# Substitutions in a minibinder against YtxJ

The target was the bacillithiol system redox-active protein YtxJ from Bacillales.

Target sequence: MAELKQITSEAEWEALLQGSKEKPAFLFKHSTTCPVSANAYKEYQEFATDLDKYYLIVSESRPVSNQVAEDLGIKHESPQIFLLNDGKAAWNTSHWNITEKNMKEALEENIK

Starting binder: SRREMLIAKAKEMVLEMADHINFLIPASEELERVLRRLKRGENIEENEKKKKMLIRQMILITIAFFKFYRAYLRVLKMVNQ

Predicted structure:
């Protein structure tokens, strides 16, 4: 089970996004004060994959969270998850749709 | 300064409350769709499960919102002092 990697800076976000050009990765936007986000975070934590799993904590890294939305052209939501590939969001979803099933399907549909 | 820190804290708390509201809006819309599917007899088991899940999450978020809102009011009082 891959450990989750926290990002806290815009530089780390840029490196993650650029790194997705070599290997896809997940990014989860987590709200630690939200029980819905806690449930989604547990699903993400338990999801088995060979891809790196990143997260940011929205309230602690709001500028990074805003930069993610701007760079990907995808409206901010929390909780929210992205499958990053080739410098883009190949897939994203939010709230109750963040499930192990949907993450697995996203890999099968968007990554060969 | 302490006042500047409190103002920054209050601003972040407003954004966190906005995230709670931004969950409730699409959750309500999805619940309406689920209820219409149930009324039409479509995928009953699946839609009954989704109805229960949405209602539960909407209740949990509402409880969290009010706890956070009360904390926000306390911060506003501190700024006013």
């Amino acid at each position: 089970m891959a450990e989750l990697k926290q990002i806290t800076s815009e530089a780390e976000w840029e490196a993650l996004l650029q790194g997705s050009k070599e290997k896809p990765a997940f990014l989860f936007k987590h709200s630690t004060t939200c029980p819905v986000s806690a449930n989604a975070y547990k699903e993400y934590q338990e999801f088995a994959t060979d891809l790196d799993k990143y997260y940011l904590i929205v309230s602690e890294s709001r500028p990074v969270s805003n930069q993610v939305a701007e760079d990907l052209g995808i409206k901010h939501e929390s909780p929210q998850i992205f499958l990053l590939n080739d410098g883009k969001a190949a897939w994203n979803t939010s709230h109750w749709n963040i499930t192990e099933k949907n993450m697995k399907e996203a890999l099968e549909e968007n990554i060969k | 300064s302490r006042r500047e820190m409190l103002i920054a804290k209050a601003k972040e708390m407003v954004l966190e409350m906005a995230d709670h509201i931004n969950f409730l809006i699409p959750a309500s819309e999805e619940l309406e769709r689920v209820l219409r599917r149930l009324k039409r007899g479509e995928n009953i088991e699946e839609n009954e499960k989704k109805k229960k899940m949405l209602i539960r999450q909407m209740i949990l978020i509402t409880i969290a919102f009010f706890k956070f809102y009360r904390a926000y009011l306390r911060v506003l009082k501190m700024v006013n002092q």

All structures and binding outcomes here were computed predictions rather than measurements.

## P26N

Binder P26, in helix 1, only grazed target H95 and W96. With asparagine there, the design ranked higher and became the incumbent. N26 rested against target H95, and nearby binder N22 gained a hydrogen bond to target E77. Removing proline probably helped the helix present both side chains.

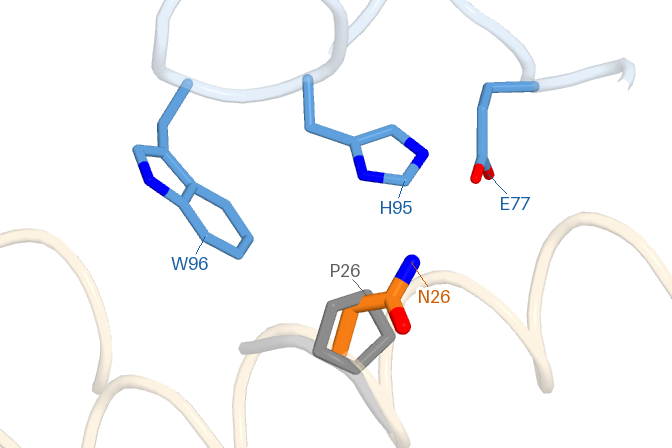
P26N beside target E77, H95 and W96, with the old side chain gray, the new one orange and target residues blue. In every panel, a dashed line is a polar contact in that particular model; the text goes by what most predictions agree on, which may be fewer bonds.

## D19H+N26Y

In helix 1, binder D19 formed a salt bridge with target R62, hydrogen-bonded to H76 and touched S78; binder N26 lay against target H95. Predicted affinity fell steeply with histidine and tyrosine in their places. The binder could not be placed reliably. Losing aspartate's charge was a plausible cause, although tyrosine may have contributed.

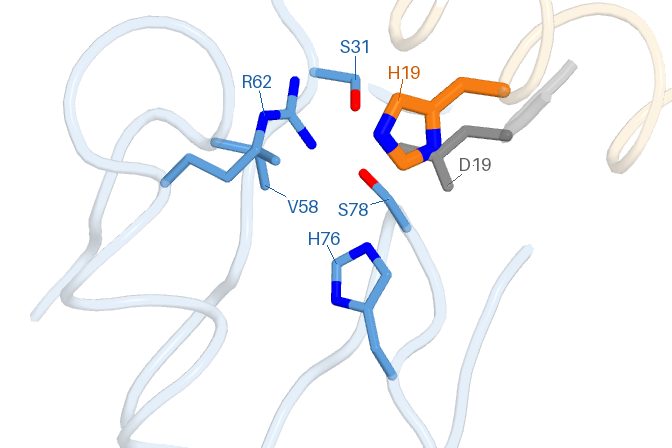
D19H with target S31, V58, R62, H76 and S78.

## Q57A

Binder Q57, in helix 2, leaned on target V36. Shortening it to alanine was predicted to weaken binding. A57 scarcely reached that valine, and new contacts from binder E12 to target R62 and binder I61 to target C34 apparently did not compensate.

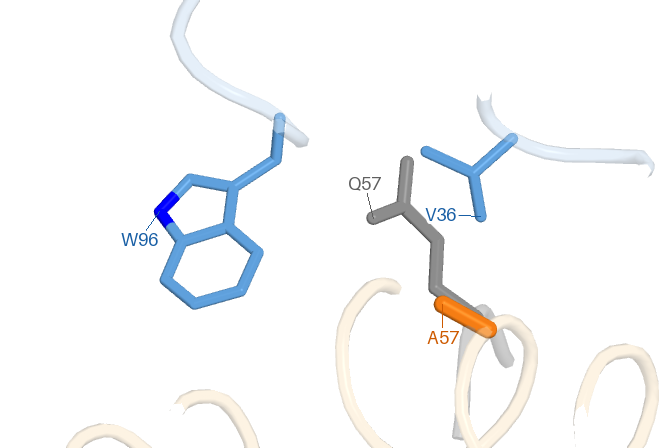
Q57A with target V36 and W96.

## E16Q

Binder E16, in helix 1, touched and hydrogen-bonded to target S59. Glutamine left the ranking about level and was not kept. Q16 still touched that serine but bonded to target T33, suggesting that the negative charge was dispensable.

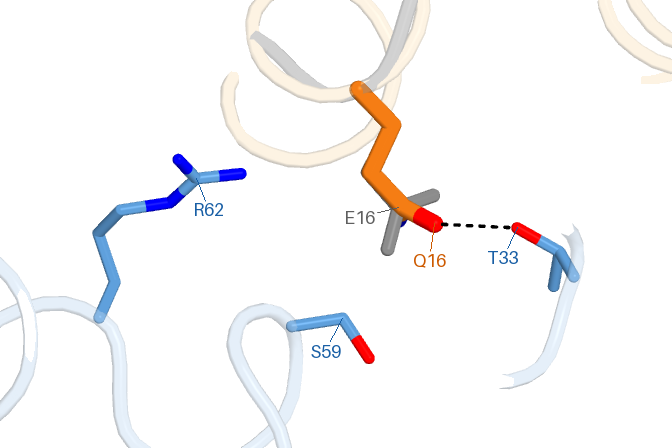
E16Q with target T33, S59 and R62.

## E30D

Binder E30, in helix 1, lay against target W96. The aspartate design ranked far lower. D30 kept that contact and added a hydrogen bond to the tryptophan, while binder F68 left target T33. The shorter side chain may have shifted the binder, but the contacts did not explain so large a drop.

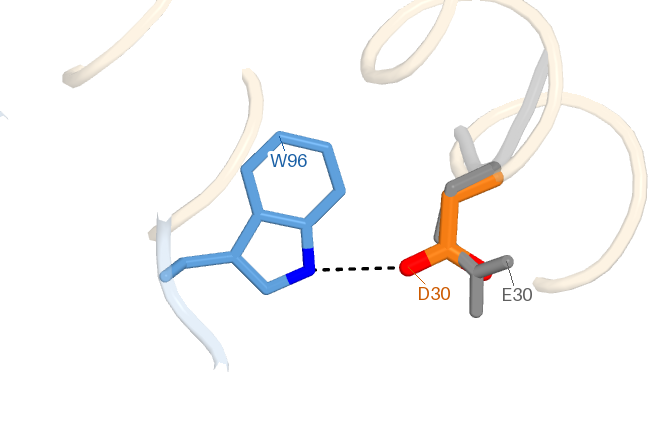
E30D with target W96.

## Q57G+F68L

Along binder helix 2, Q57 met target V36 and F68 met target T33. Substituting glycine and leucine left predicted affinity essentially unchanged, and the incumbent stayed. G57 merely brushed target W96, as L68 did target T33. Binder H20 gained a hydrogen bond to target T33, while binder E16 lost its bond to target S59, and binder E30 and A64 lost packing. Gains and losses may have cancelled.

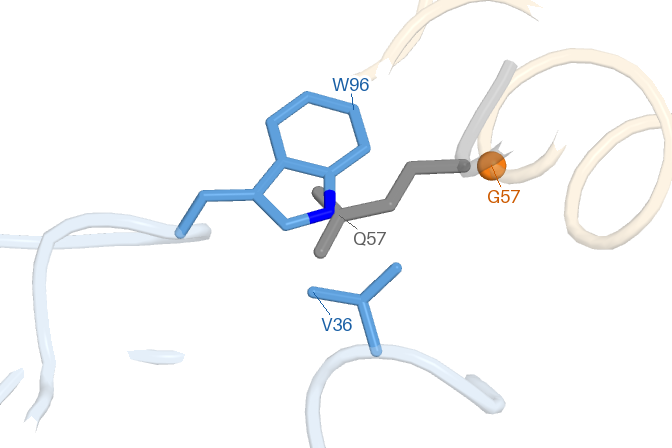
Q57G with target V36 and W96.

## L54Q

Binder L54, in helix 2, sat against target W96. Glutamine was predicted to diminish binding. Q54 hydrogen-bonded to the tryptophan and touched target V36, but its surroundings rearranged: binder K51 and I55 met target W96 as binder M53 left it, and binder N26 lost target H95. Leucine's nonpolar surface probably suited the indole ring better.

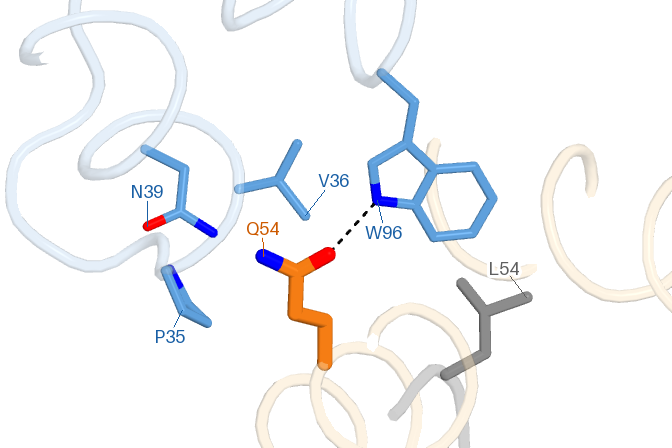
L54Q with target P35, V36, N39 and W96, the old binder superposed on the new pose.

## N26D

Binder N26 contacted target H95. When its amide became a carboxylate, predicted affinity fell. D26 retained the contact but lay close to target E77, which lost its hydrogen bond to binder N22. Repulsion between the two acids was the likely reason.

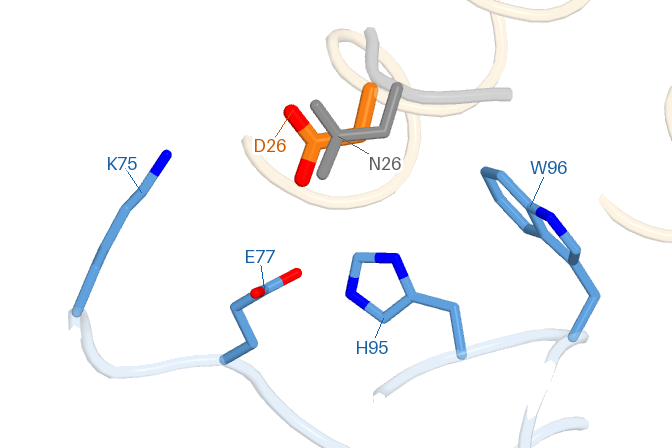
N26D with target K75, E77, H95 and W96.

## L35K+I61V

Binder L35, in helix 1, had no persistent target contact, whereas binder I61, in helix 2, touched target P35 and V36. With lysine and valine, the design ranked higher, and both substitutions were carried forward. K35 stayed out of the interface, and V61 touched only target V36. A more polar surface or an easier fit might have helped; neither substitution was tested alone.

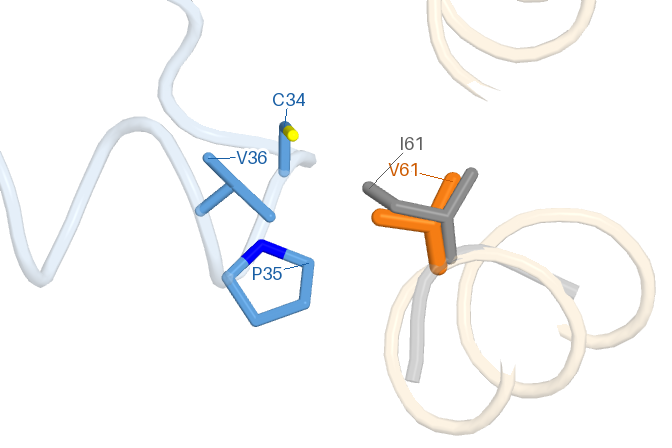
I61V with target C34, P35 and V36.

## E16Q+N26K

Binder E16 hydrogen-bonded to target S59, and binder N26 touched target H95. Glutamine and lysine together ranked about level with the incumbent, which remained. Q16 bonded to target T33, and K26 formed a salt bridge with target E77. However, binder D19 lost its bridge to target R62, so one ion pair may simply have replaced another.

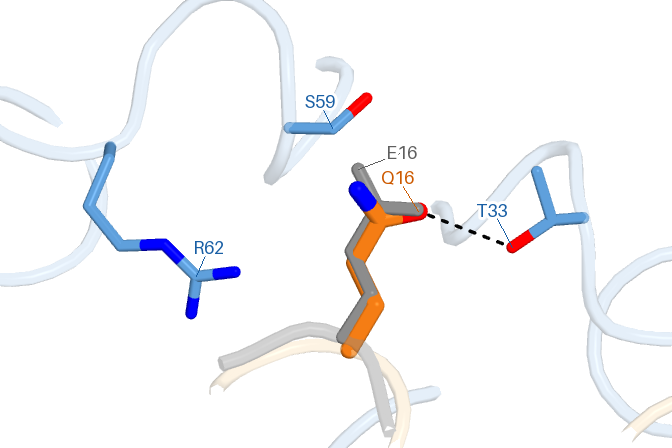
E16Q in the paired design, with target T33, S59 and R62.

## E16P

Proline next replaced binder E16, the hydrogen-bond partner of target S59. This was predicted to weaken binding greatly. P16 touched target T33 instead, and binder E12 lost both target S59 and its salt bridge with R62. Lacking a backbone amide hydrogen, proline probably distorted this stretch of helix.

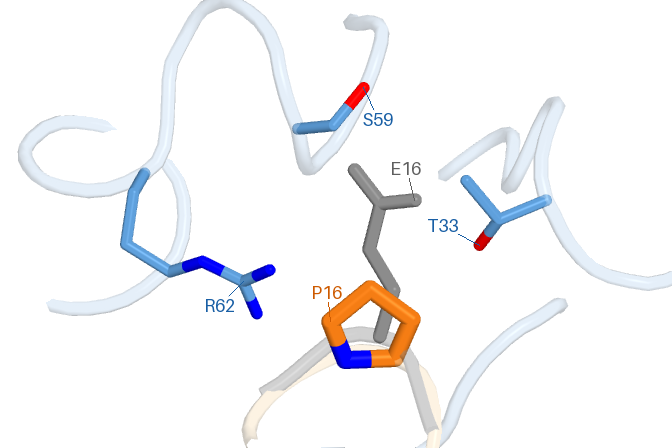
E16P with target T33, S59 and R62.

## R36K

Binder R36, in helix 1, made no lasting contact with the target. Lysine made little difference to predicted affinity and was not retained. K36 likewise found no partner, consistent with a conservative exchange outside the interface.

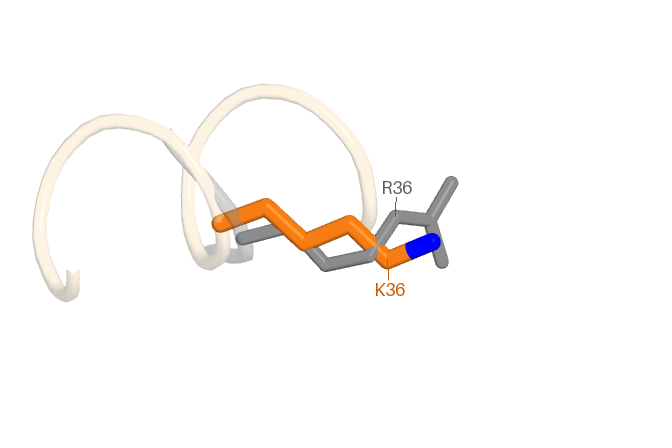
R36K, with no target residue near enough to draw.

## Q57N

Binder Q57, which rested on target V36, was shortened to asparagine. The ranking held about steady, leaving the incumbent in place. N57 still reached that valine, although binder V61 no longer did. The smaller amide apparently supplied enough contact.

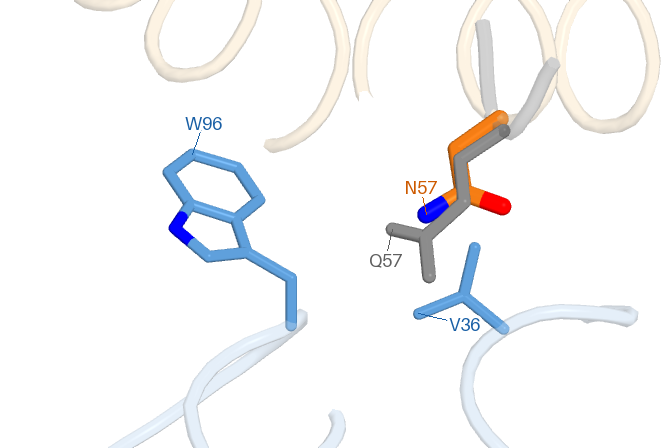
Q57N with target V36 and W96.

## Q57A with K35 and V61

Alanine again replaced binder Q57 against target V36, now in the newer incumbent. The design ranked lower. A57 hardly touched the valine, and although binder H20 gained a hydrogen bond to target T33, the lost packing seemed to matter more.

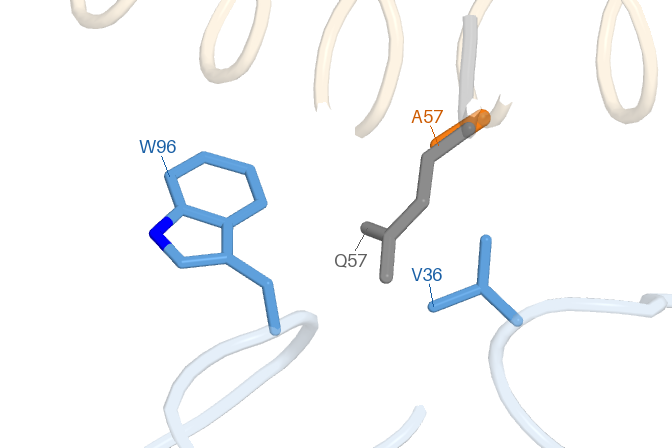
Q57A in the newer background, with target V36 and W96.

## F68L

Binder F68, lying against target T33, was changed to leucine alone. The substitution was predicted to boost binding and joined the incumbent. L68 only skimmed the threonine, while binder H20 packed against it and formed a hydrogen bond. Removing the bulky ring probably made room for histidine. A similar benefit may have masked a cost of glycine in Q57G+F68L.

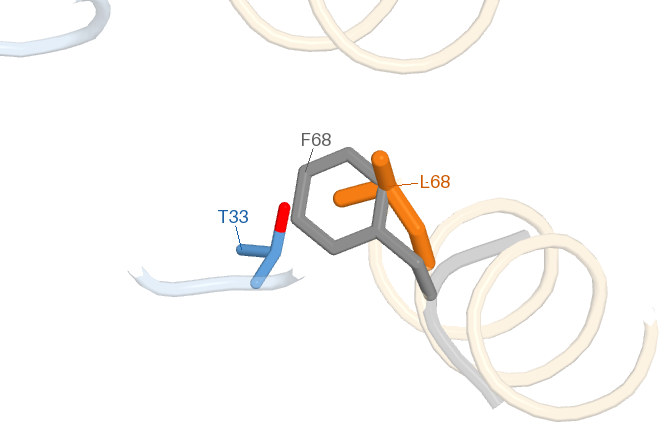
F68L with target T33.

## E16R+N22S

Binder E16 now simply touched target S59, while binder N22 hydrogen-bonded to target E77. With arginine and serine, predicted affinity fell sharply. R16 bonded to target T33, which lost its contacts with binder H20, and S22 scarcely reached target E77. Competition for the threonine, positive charge near target R62 or serine's short reach could each have contributed.

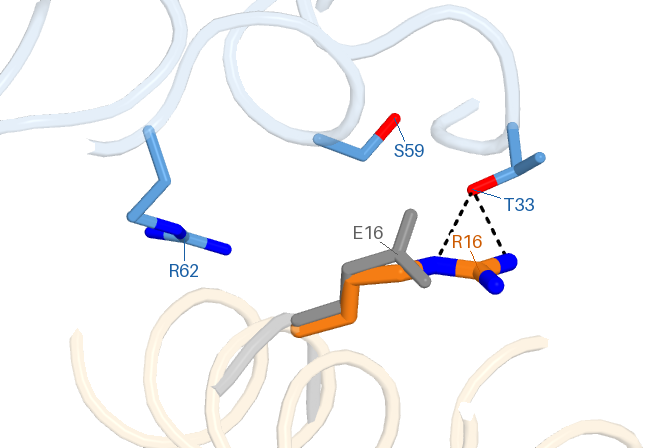
E16R with target T33, S59 and R62.

## D19I

Binder D19, which engaged target R62, H76 and S78, was exchanged for isoleucine. The design ranked far lower, and no dependable binding arrangement emerged. Isoleucine's side chain could supply neither the salt bridge nor the hydrogen bond, so this single substitution supported an anchoring role for aspartate.

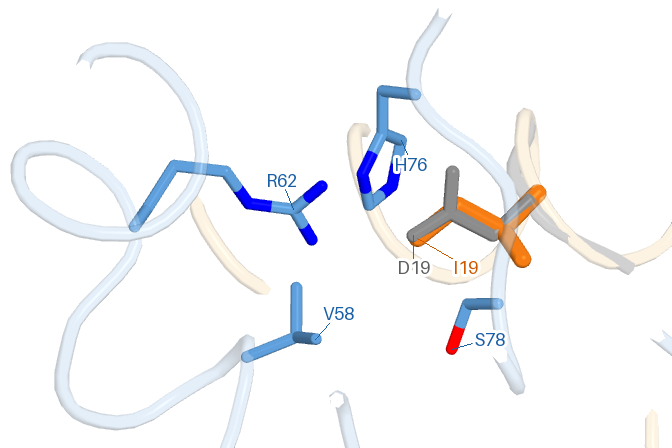
D19I superposed on the earlier design's pose, with target V58, R62, H76 and S78.

## H20Y

Binder H20, in helix 1, hydrogen-bonded to target T33 and nestled against T33 and C34. Tyrosine was predicted to diminish binding. Y20 formed hydrogen bonds with target T33, including its backbone, and still touched C34, but lost its packing against the threonine. The larger ring may have fitted less well, though the contacts gave no clear explanation.

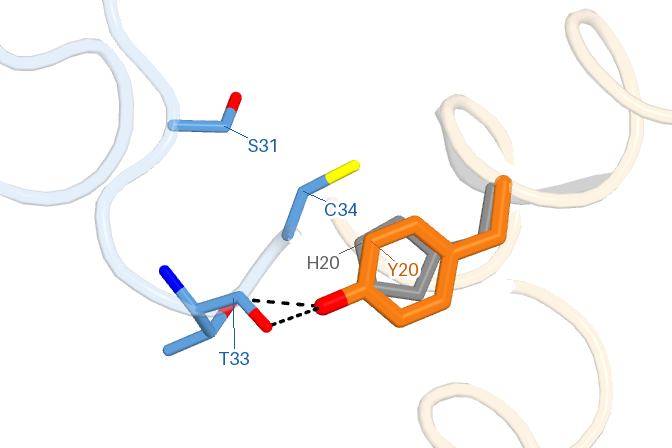
H20Y with target S31, T33 and C34.

## P26N+L35K+I61V+F68L

The best design overall carried these substitutions and ranked far higher than the start, with a confidently modelled interface.

Final binder: SRREMLIAKAKEMVLEMADHINFLINASEELERVKRRLKRGENIEENEKKKKMLIRQMILVTIAFFKLYRAYLRVLKMVNQ

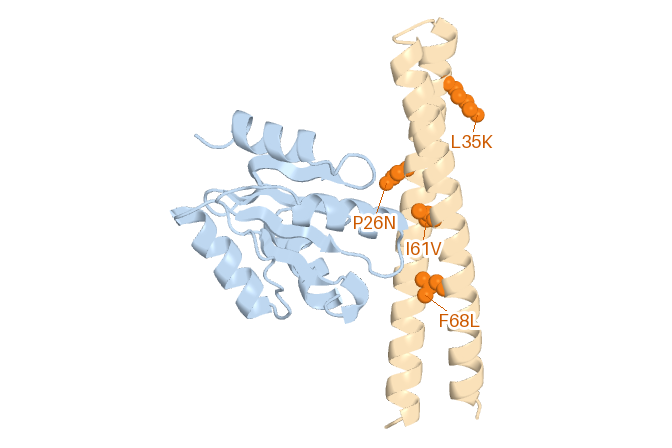
The whole final complex, with the target pale blue, the binder pale orange and side chains that differ from the start as orange spheres.

## What YtxJ wanted from a binder

The predictions favored a polar network along binder helix 1. Its apparent anchor was D19, facing target R62, H76 and S78, with binder E12 and L15 also meeting that arginine. Binder N22 and N26 presented neutral amides to target E77 and H95. Histidine at binder position 20 suited target T33 and C34, ideally with leucine rather than phenylalanine at binder position 68. Binder position 16 accepted glutamate or glutamine.

Around target W96, the favored design placed nonpolar F23, A27, M53 and L54 together with E30. Binder L60 and A64 covered target P35, while binder F23 and a glutamine or asparagine at position 57 covered target V36. Binder K35 and V61 were supported only as a pair.

On the binder, the predictions disfavored proline at 16 or 26, isoleucine at 19, tyrosine at 20, aspartate at 26 or 30, glutamine at 54 and alanine at 57. An added hydrogen bond or salt bridge did not reliably raise predicted affinity when other contacts were lost.